Interviewer: The target is a Cro/Cl family transcriptional regulator.

Target sequence: MRNNLKYYRELRGLTTRELAKRSRVSQAHIVFIEQEKRAPTIPIARRIAKALDCELDEIFPEEYEHLKI

Starting minibinder: SNERNYSKEDEEEVKKIAKIAIEKYLKTGNMEPVVKKVKELGKKFGAFVVIKVLLDILPKAKDEEMEKVDELLMRLEEELGGDRFEDVYKALQ

A model of the two together, with the target as the first chain:
Amino acid sequence: MRNNLKYYRELRGLTTRELAKRSRVSQAHIVFIEQEKRAPTIPIARRIAKALDCELDEIFPEEYEHLKI
Amino acid sequence: SNERNYSKEDEEEVKKIAKIAIEKYLKTGNMEPVVKKVKELGKKFGAFVVIKVLLDILPKAKDEEMEKVDELLMRLEEELGGDRFEDVYKALQ
Repeated sequence: MRNNLKYYRELRGLTTRELAKRSRVSQAHIVFIEQEKRAPTIPIARRIAKALDCELDEIFPEEYEHLKI
Repeated sequence: SNERNYSKEDEEEVKKIAKIAIEKYLKTGNMEPVVKKVKELGKKFGAFVVIKVLLDILPKAKDEEMEKVDELLMRLEEELGGDRFEDVYKALQ
């Protein structure tokens, strides 16, 4: 589904390869998430958010609304 | 030479073998047999076929399998060099 991953990655000045290294998520997976072909699992989404110094719901507002507890 | 001449039919046969190896990895957590198979087939061809199978799986994988799929992708990207996957990633777009 829709997400803001590309926006925040570019705001931080990172390529998909660089974000992959920082987040320890494969580059292929990051590309798929940005193309909206797959929502990440909770652990993968948390690693991405941490690597971007962003909140989970800033990047994935619609998919992780249930996790705002 | 260890590199083979591969036809389209050979690619489909290797895809079937790759799917079996990946299924075993998803059950056992042991990626070394998959990595060994990639090396045996040659880095260019073996990596290409295995990555295509993984990329077909990735959007459909169960959440519980996703970490293992991602770990194998990272291992292949690291061991084989990121440049070898750029053409595959471009094809995804």

Designer: Every structure and outcome here is a computed prediction, not a laboratory measurement.

Interviewer: The first candidate changes the binder with histidine in place of Ala61 and tyrosine in place of Asp70. How does it fare?

Designer: It scores below the parent, our best design so far, and its position on the target becomes uncertain. In the parent, Ala61's backbone hydrogen-bonds to the target's Arg38, while Asp70 hydrogen-bonds to the target's Ser26 and His29. Tyrosine may be too bulky for that polar niche, but either swap could be responsible.

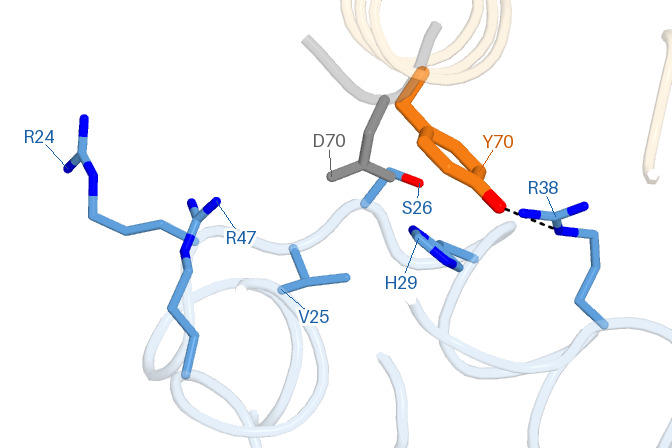
Tyrosine in place of Asp70 near the target's Val25, Ser26 and His29, with the old side chain gray, the new one orange and target residues blue. Here and below, any dashes link polar atoms that lie close in one sampled model; the text follows the consensus of the predictions, so the two can differ.

Interviewer: What about aspartate in place of Ala61, with leucine in place of Gln93?

Designer: The score hardly moves, so the parent stays. Gln93 only grazes the target's Val31 and Gln35, whereas leucine settles against both and Phe32. Meanwhile, the binder's loop loses its hydrogen bond from position 61 to Arg38. A gain and a loss might cancel, or neither may matter much.

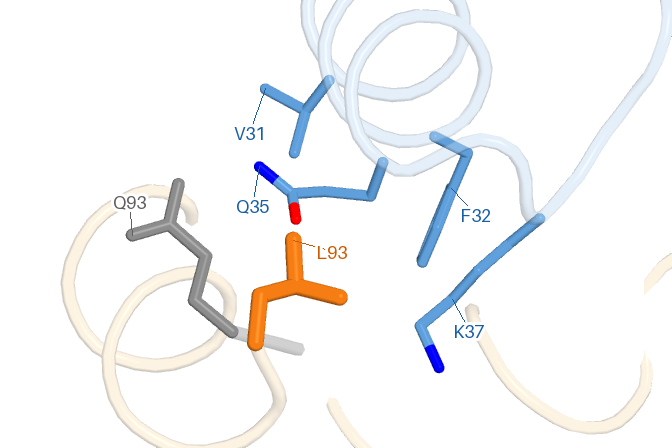
Leucine in place of Gln93, with the target's Val31, Phe32 and Gln35.

Interviewer: And leucine in place of Gln93 alone?

Designer: That also scores level with the parent. Leucine again meets the target's Val31 and Phe32, but extra hydrophobic contact at the binder's very end seems to add little. This suggests Asp61 has little effect either.

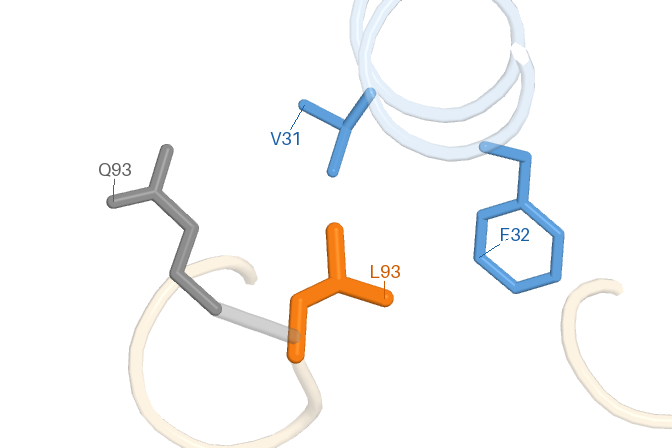
Leucine in place of Gln93 beside the target's Val31 and Phe32, with the old binder laid onto the new pose.

Interviewer: In the binder's fourth helix, what happens with glutamate in place of Leu73 and isoleucine in place of Met74?

Designer: Predicted stability is essentially unchanged, and neither is kept. Leu73 rests against the target's Ser26; glutamate adds hydrogen bonds to that serine and the Ala28 backbone. Met74 stretches along the target's Arg24, Val25 and Ser26, while the shorter isoleucine reaches only Arg24. New polar bonds may offset the lost packing.

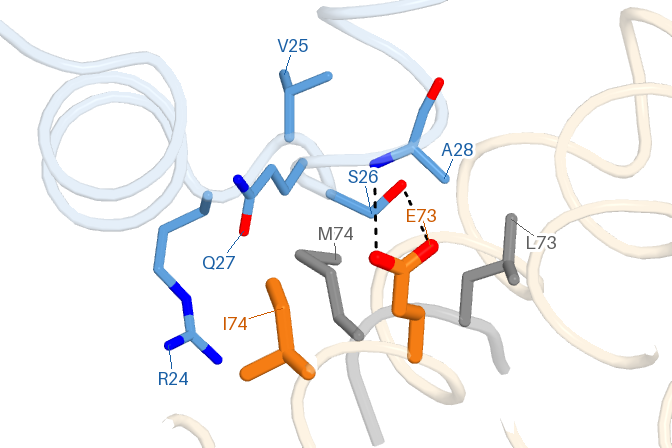
Glutamate in place of Leu73 and isoleucine in place of Met74, with the target's Arg24 through Ala28.

Interviewer: Moving to the third helix, how about asparagine in place of Leu58?

Designer: It scores much like the parent. Leucine lies against the target's His29 and Phe32, and the polar asparagine makes no lasting contact. Those leucine contacts therefore look dispensable, though the swap offers no reason to keep it.

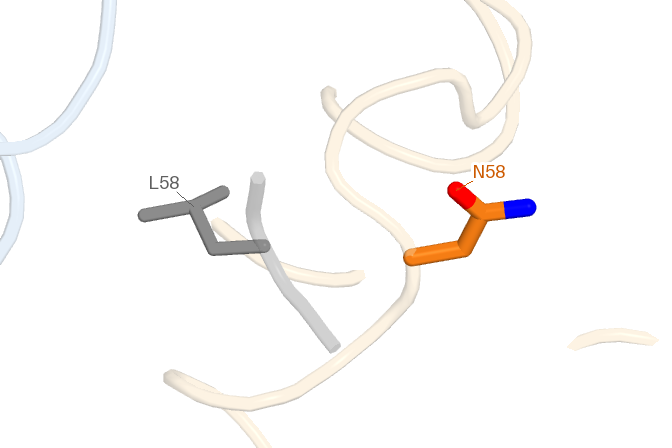
Asparagine in place of Leu58, with the old binder laid onto the new pose and no target residue near enough to draw.

Interviewer: Suppose we have glutamate in place of Leu58 and asparagine in place of Glu77.

Designer: The pair is predicted to destabilize the complex greatly, leaving no reliable binding arrangement. In the parent, Glu77 hydrogen-bonds to the backbone of the target's Gln27 and Ala28. Asparagine is shorter and uncharged, so it may not manage that. A charge at binder position 58, beside the target's Phe32, could also hurt; this candidate cannot separate the two.

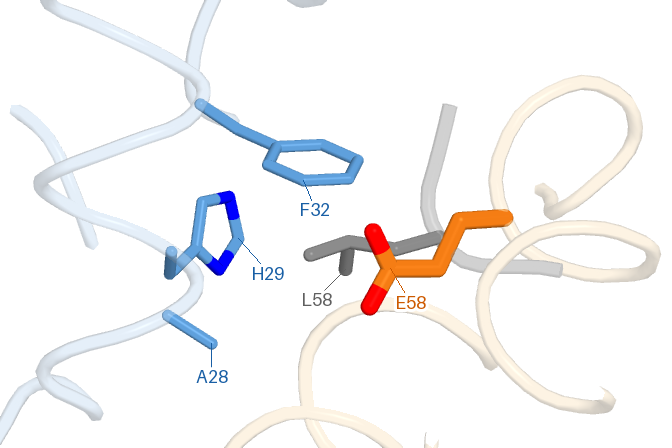
Glutamate in place of Leu58 near the target's Ala28, His29 and Phe32, with the variant laid onto the earlier design's pose.

Interviewer: What does alanine in place of Asp70 do?

Designer: It scores far below the parent, and the binder has no dependable placement. Asp70 nestles against the target's Val25, Ser26 and His29, hydrogen-bonding to the histidine and to both the side chain and backbone of the serine. Alanine's methyl group can do none of that bonding. With both a small and a large replacement accompanying an uncertain pose, this carboxylate looks like an anchor.

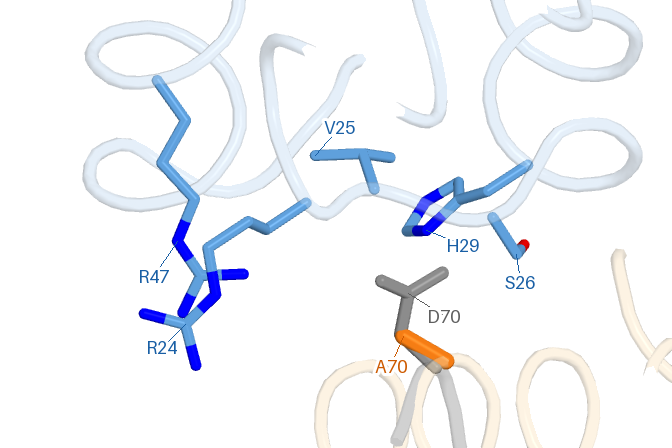
Alanine in place of Asp70, with the target's Val25, Ser26 and His29.

Interviewer: Next comes tyrosine in place of Glu67, together with phenylalanine in place of Tyr89.

Designer: This candidate is predicted to stabilize the complex greatly and becomes the parent. Glu67 has a salt bridge to the target's Arg47 and touches Ile44; tyrosine holds on to neither. In the binder's fifth helix, Phe89 keeps Tyr89's contacts with the target's Gln27 and Ala28 and adds Val31. Dropping the hydroxyl may suit that largely nonpolar patch, although this pair alone cannot assign credit.

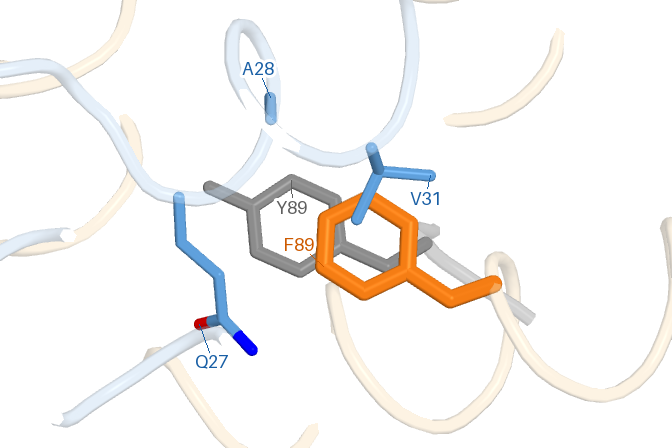
Phenylalanine in place of Tyr89, with the target's Gln27, Ala28 and Val31.

Interviewer: On that new parent, what about glutamine in place of Leu55?

Designer: The score falls far below the parent's. Leu55, in the third helix, leans on the target's Phe32, and glutamine loses that contact. The binder's Asp70 also loses its bond to the target's Ser26 backbone, and its Asp83 no longer pairs with the target's Arg17. A hydrophobic side chain here probably helps seat the wider interface.

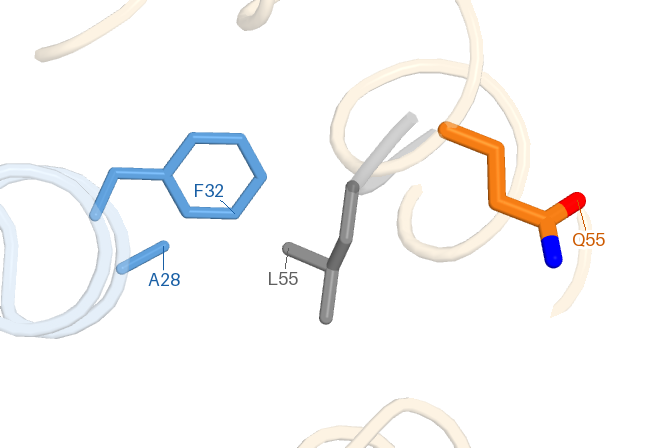
Glutamine in place of Leu55, with the target's Ala28 and Phe32.

Interviewer: Back in the loop, what comes of leucine in place of Ala61?

Designer: It is predicted to destabilize the complex. The backbone hydrogen bond to the target's Arg38 survives, and the binder's Glu77 even gains contact with the target's Ser26 and Gln27. The contacts do not explain this decline.

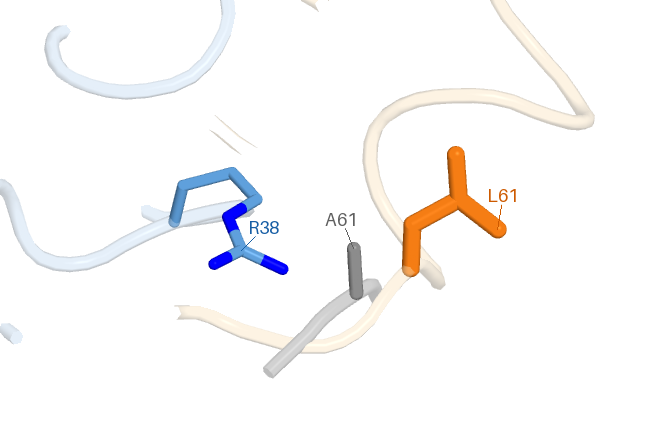
Leucine in place of Ala61 beside the target's Arg38.

Interviewer: How about tyrosine in place of Met74 and proline in place of Glu86?

Designer: Together they score far below the parent. Tyr74 covers the target's Arg24, Val25 and Ser26, where this parent's methionine meets only Ser26. Pro86 touches the target's Gln27 but loses glutamate's hydrogen bond to it. Proline lacks a backbone NH and may distort the fifth helix, which carries Phe89, though the tyrosine could also contribute.

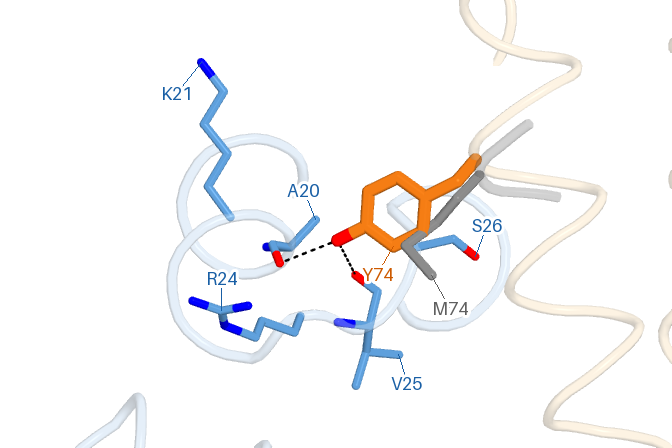
Tyrosine in place of Met74, with the target's Arg24, Val25 and Ser26.

Interviewer: And leucine in place of Phe89?

Designer: A large destabilization is predicted. Leucine still touches the target's Gln27 and Ala28 but no longer reaches Val31. Tyrosine misses Val31 too, so this site seems to want an aromatic ring without a polar tip. Being hydrophobic is apparently not enough.

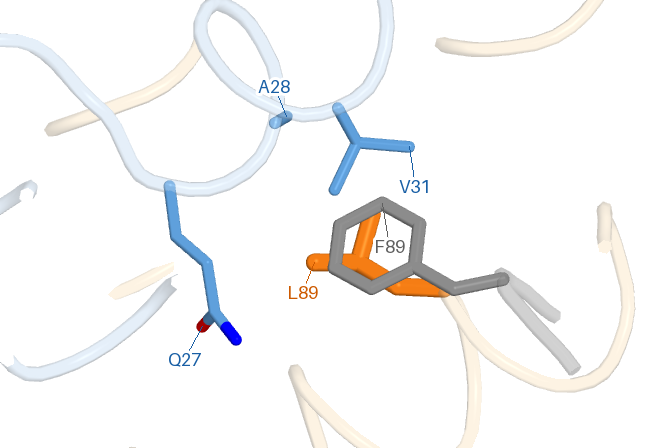
Leucine in place of Phe89, with the target's Gln27, Ala28 and Val31.

Interviewer: What happens with phenylalanine in place of Pro59, in the third helix?

Designer: It scores above the parent and takes over that role. Proline touches the target's Phe32 and bonds through its backbone to Arg38. Phenylalanine preserves both interactions and spreads across the target's Ala28, His29 and Arg38. The binder's Leu58 leaves Phe32 while its Leu92 gains contact there. The larger ring probably fills space that proline leaves open.

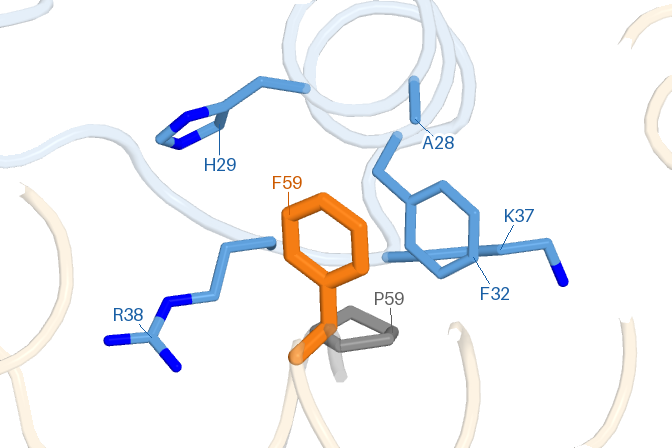
Phenylalanine in place of Pro59, with the target's Ala28, His29, Phe32 and Arg38.

Interviewer: What about glutamate in place of Tyr67, restoring the starting residue?

Designer: That is predicted to stabilize the complex, and it is carried forward. Tyrosine has no consistent partner, while glutamate recovers the salt bridge to the target's positively charged Arg47. This also points to Phe89 as the source of the earlier pair's gain.

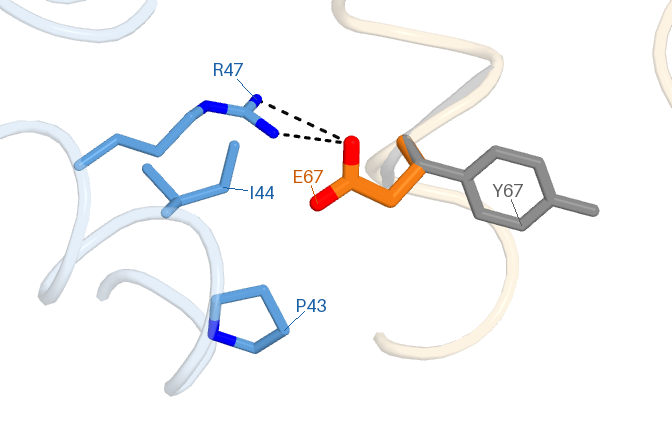
Glutamate in place of Tyr67, with the target's Pro43, Ile44 and Arg47.

Interviewer: How does methionine in place of Glu77 compare?

Designer: It scores below the parent. Methionine remains against the target's Gln27 but loses the contact with Ser26 and the hydrogen bonds to the Gln27 and Ala28 backbone. Backbone NH groups at the start of a helix welcome a carboxylate, and methionine probably offers length without the needed chemistry.

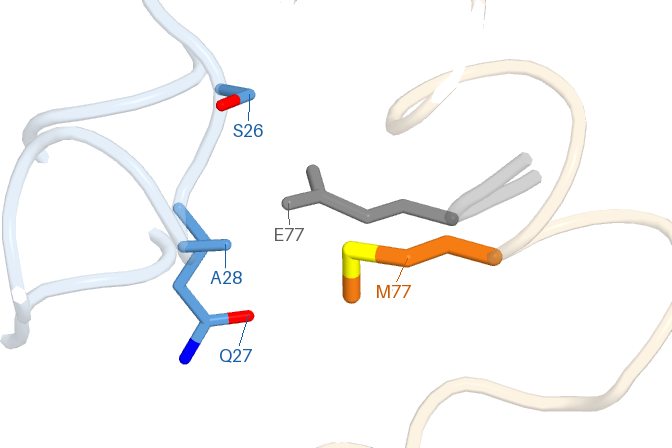
Methionine in place of Glu77, with the target's Ser26, Gln27 and Ala28.

Interviewer: And phenylalanine in place of Leu73?

Designer: The prediction is a less stable complex. In this parent, Leu73 sits against the target's Ala28, whereas the ring only brushes Ser26. The binder's Phe59 also loses contact with the target's Ala28, His29 and Arg38, as Leu58 moves in. Extra bulk at position 73 seems to disturb the packing nearby.

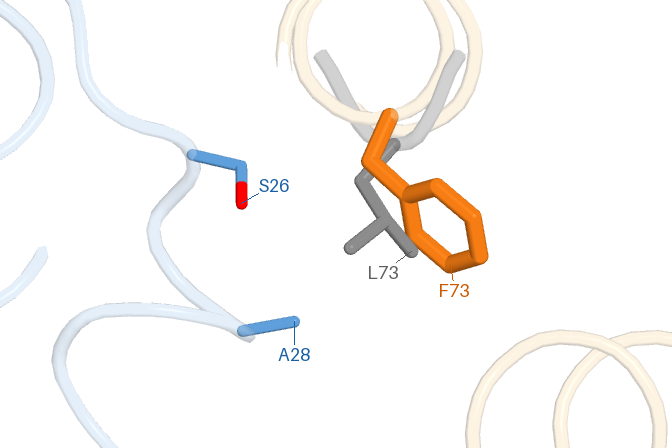
Phenylalanine in place of Leu73, with the target's Ser26 and Ala28.

Interviewer: What does leucine in place of Glu77 give?

Designer: A score below the parent's. Leucine only skims the target's Gln27 and cannot make glutamate's hydrogen bonds, and the binder's Asp70 loses its bond to the target's Ser26 backbone. As with methionine, the likely problem is a nonpolar side chain facing backbone groups that need an acceptor.

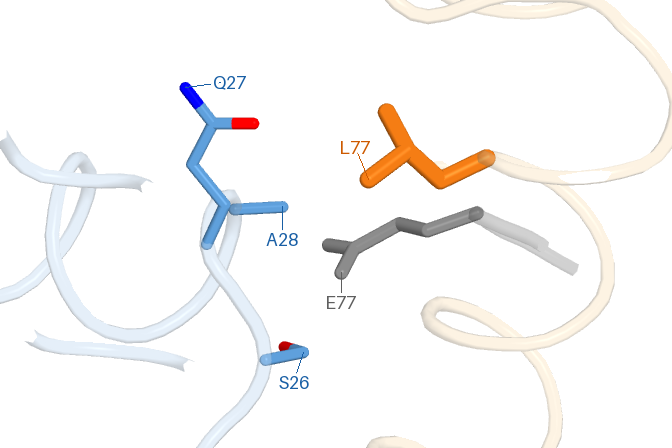
Leucine in place of Glu77, with the target's Ser26, Gln27 and Ala28.

Interviewer: Take aspartate in place of Lys60, with tyrosine in place of Leu73.

Designer: The combination is predicted to destabilize the complex. Both residues at position 60 make only glancing contact with the target's Arg38. Tyr73 gives up the target's Ala28, and the binder's Phe59 loses the same partners as it does with Phe73. That resemblance implicates the ring, though Asp60 is not tested alone.

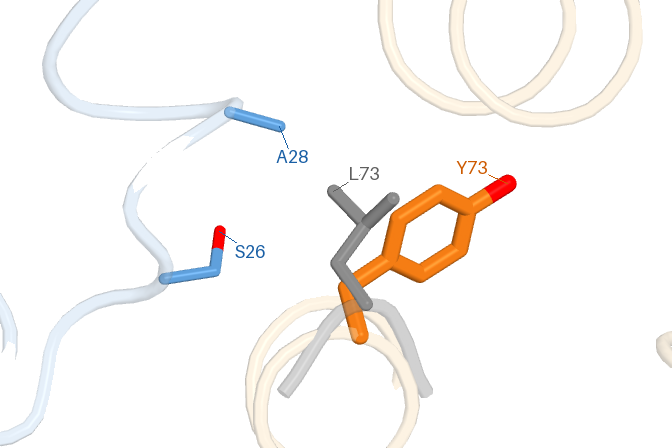
Tyrosine in place of Leu73, with the target's Ser26 and Ala28.

Interviewer: What about isoleucine in place of Glu67?

Designer: It scores about even with the parent, so glutamate stays. The salt bridge to the target's Arg47 disappears, but isoleucine rests against the target's Ile44. Either interaction seems to serve, while tyrosine sustains neither.

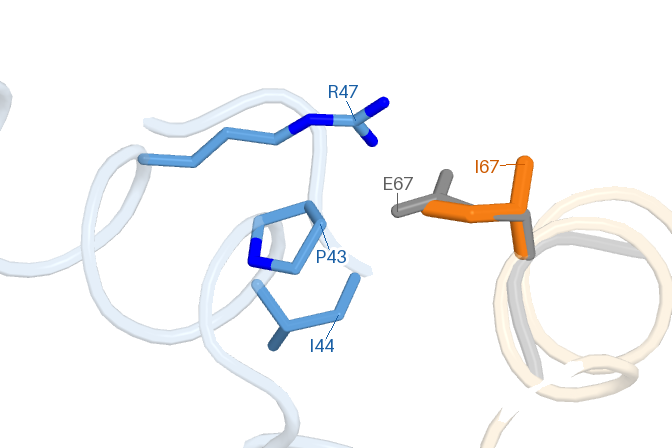
Isoleucine in place of Glu67, with the target's Pro43, Ile44 and Arg47.

Interviewer: Which design comes out best overall?

Designer: The one with phenylalanine in place of both Pro59 and Tyr89. It scores far above the starting design, and its interface is predicted with confidence.

Final sequence: SNERNYSKEDEEEVKKIAKIAIEKYLKTGNMEPVVKKVKELGKKFGAFVVIKVLLDILFKAKDEEMEKVDELLMRLEEELGGDRFEDVFKALQ

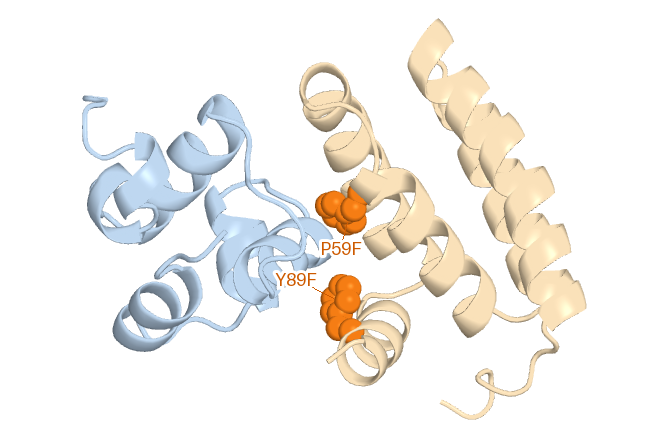
The whole final complex, with the target pale blue, the binder pale orange and side chains that differ from the start as orange spheres.

Interviewer: So what does this target want from a binder?

Designer: The predictions favor carboxylates around the start of the target helix that carries Gln27 and Ala28. The binder's Asp70 bonds to the target's Ser26 and His29, and its Glu77 to the Gln27 and Ala28 backbone. Along that helix, they favor hydrophobic cover from the binder: Phe89 reaching the target's Val31, Leu55 against Phe32, and Phe59 spanning Ala28, His29, Phe32 and Arg38.

Around this core, the binder's acids meet target arginines: Asp63 with Arg38, Asp83 and Glu86 with Arg17, and Glu67 with Arg47, though isoleucine does as well at position 67. Binder positions 58 and 93 tolerate the single swaps tried.

The predictions argue against removing the carboxylate at binder position 70 or 77, making 55 polar, or using leucine or tyrosine at 89. They also disfavor leucine at 61, tyrosine at 67, aromatic rings at 73 and, less certainly, proline within the fifth helix.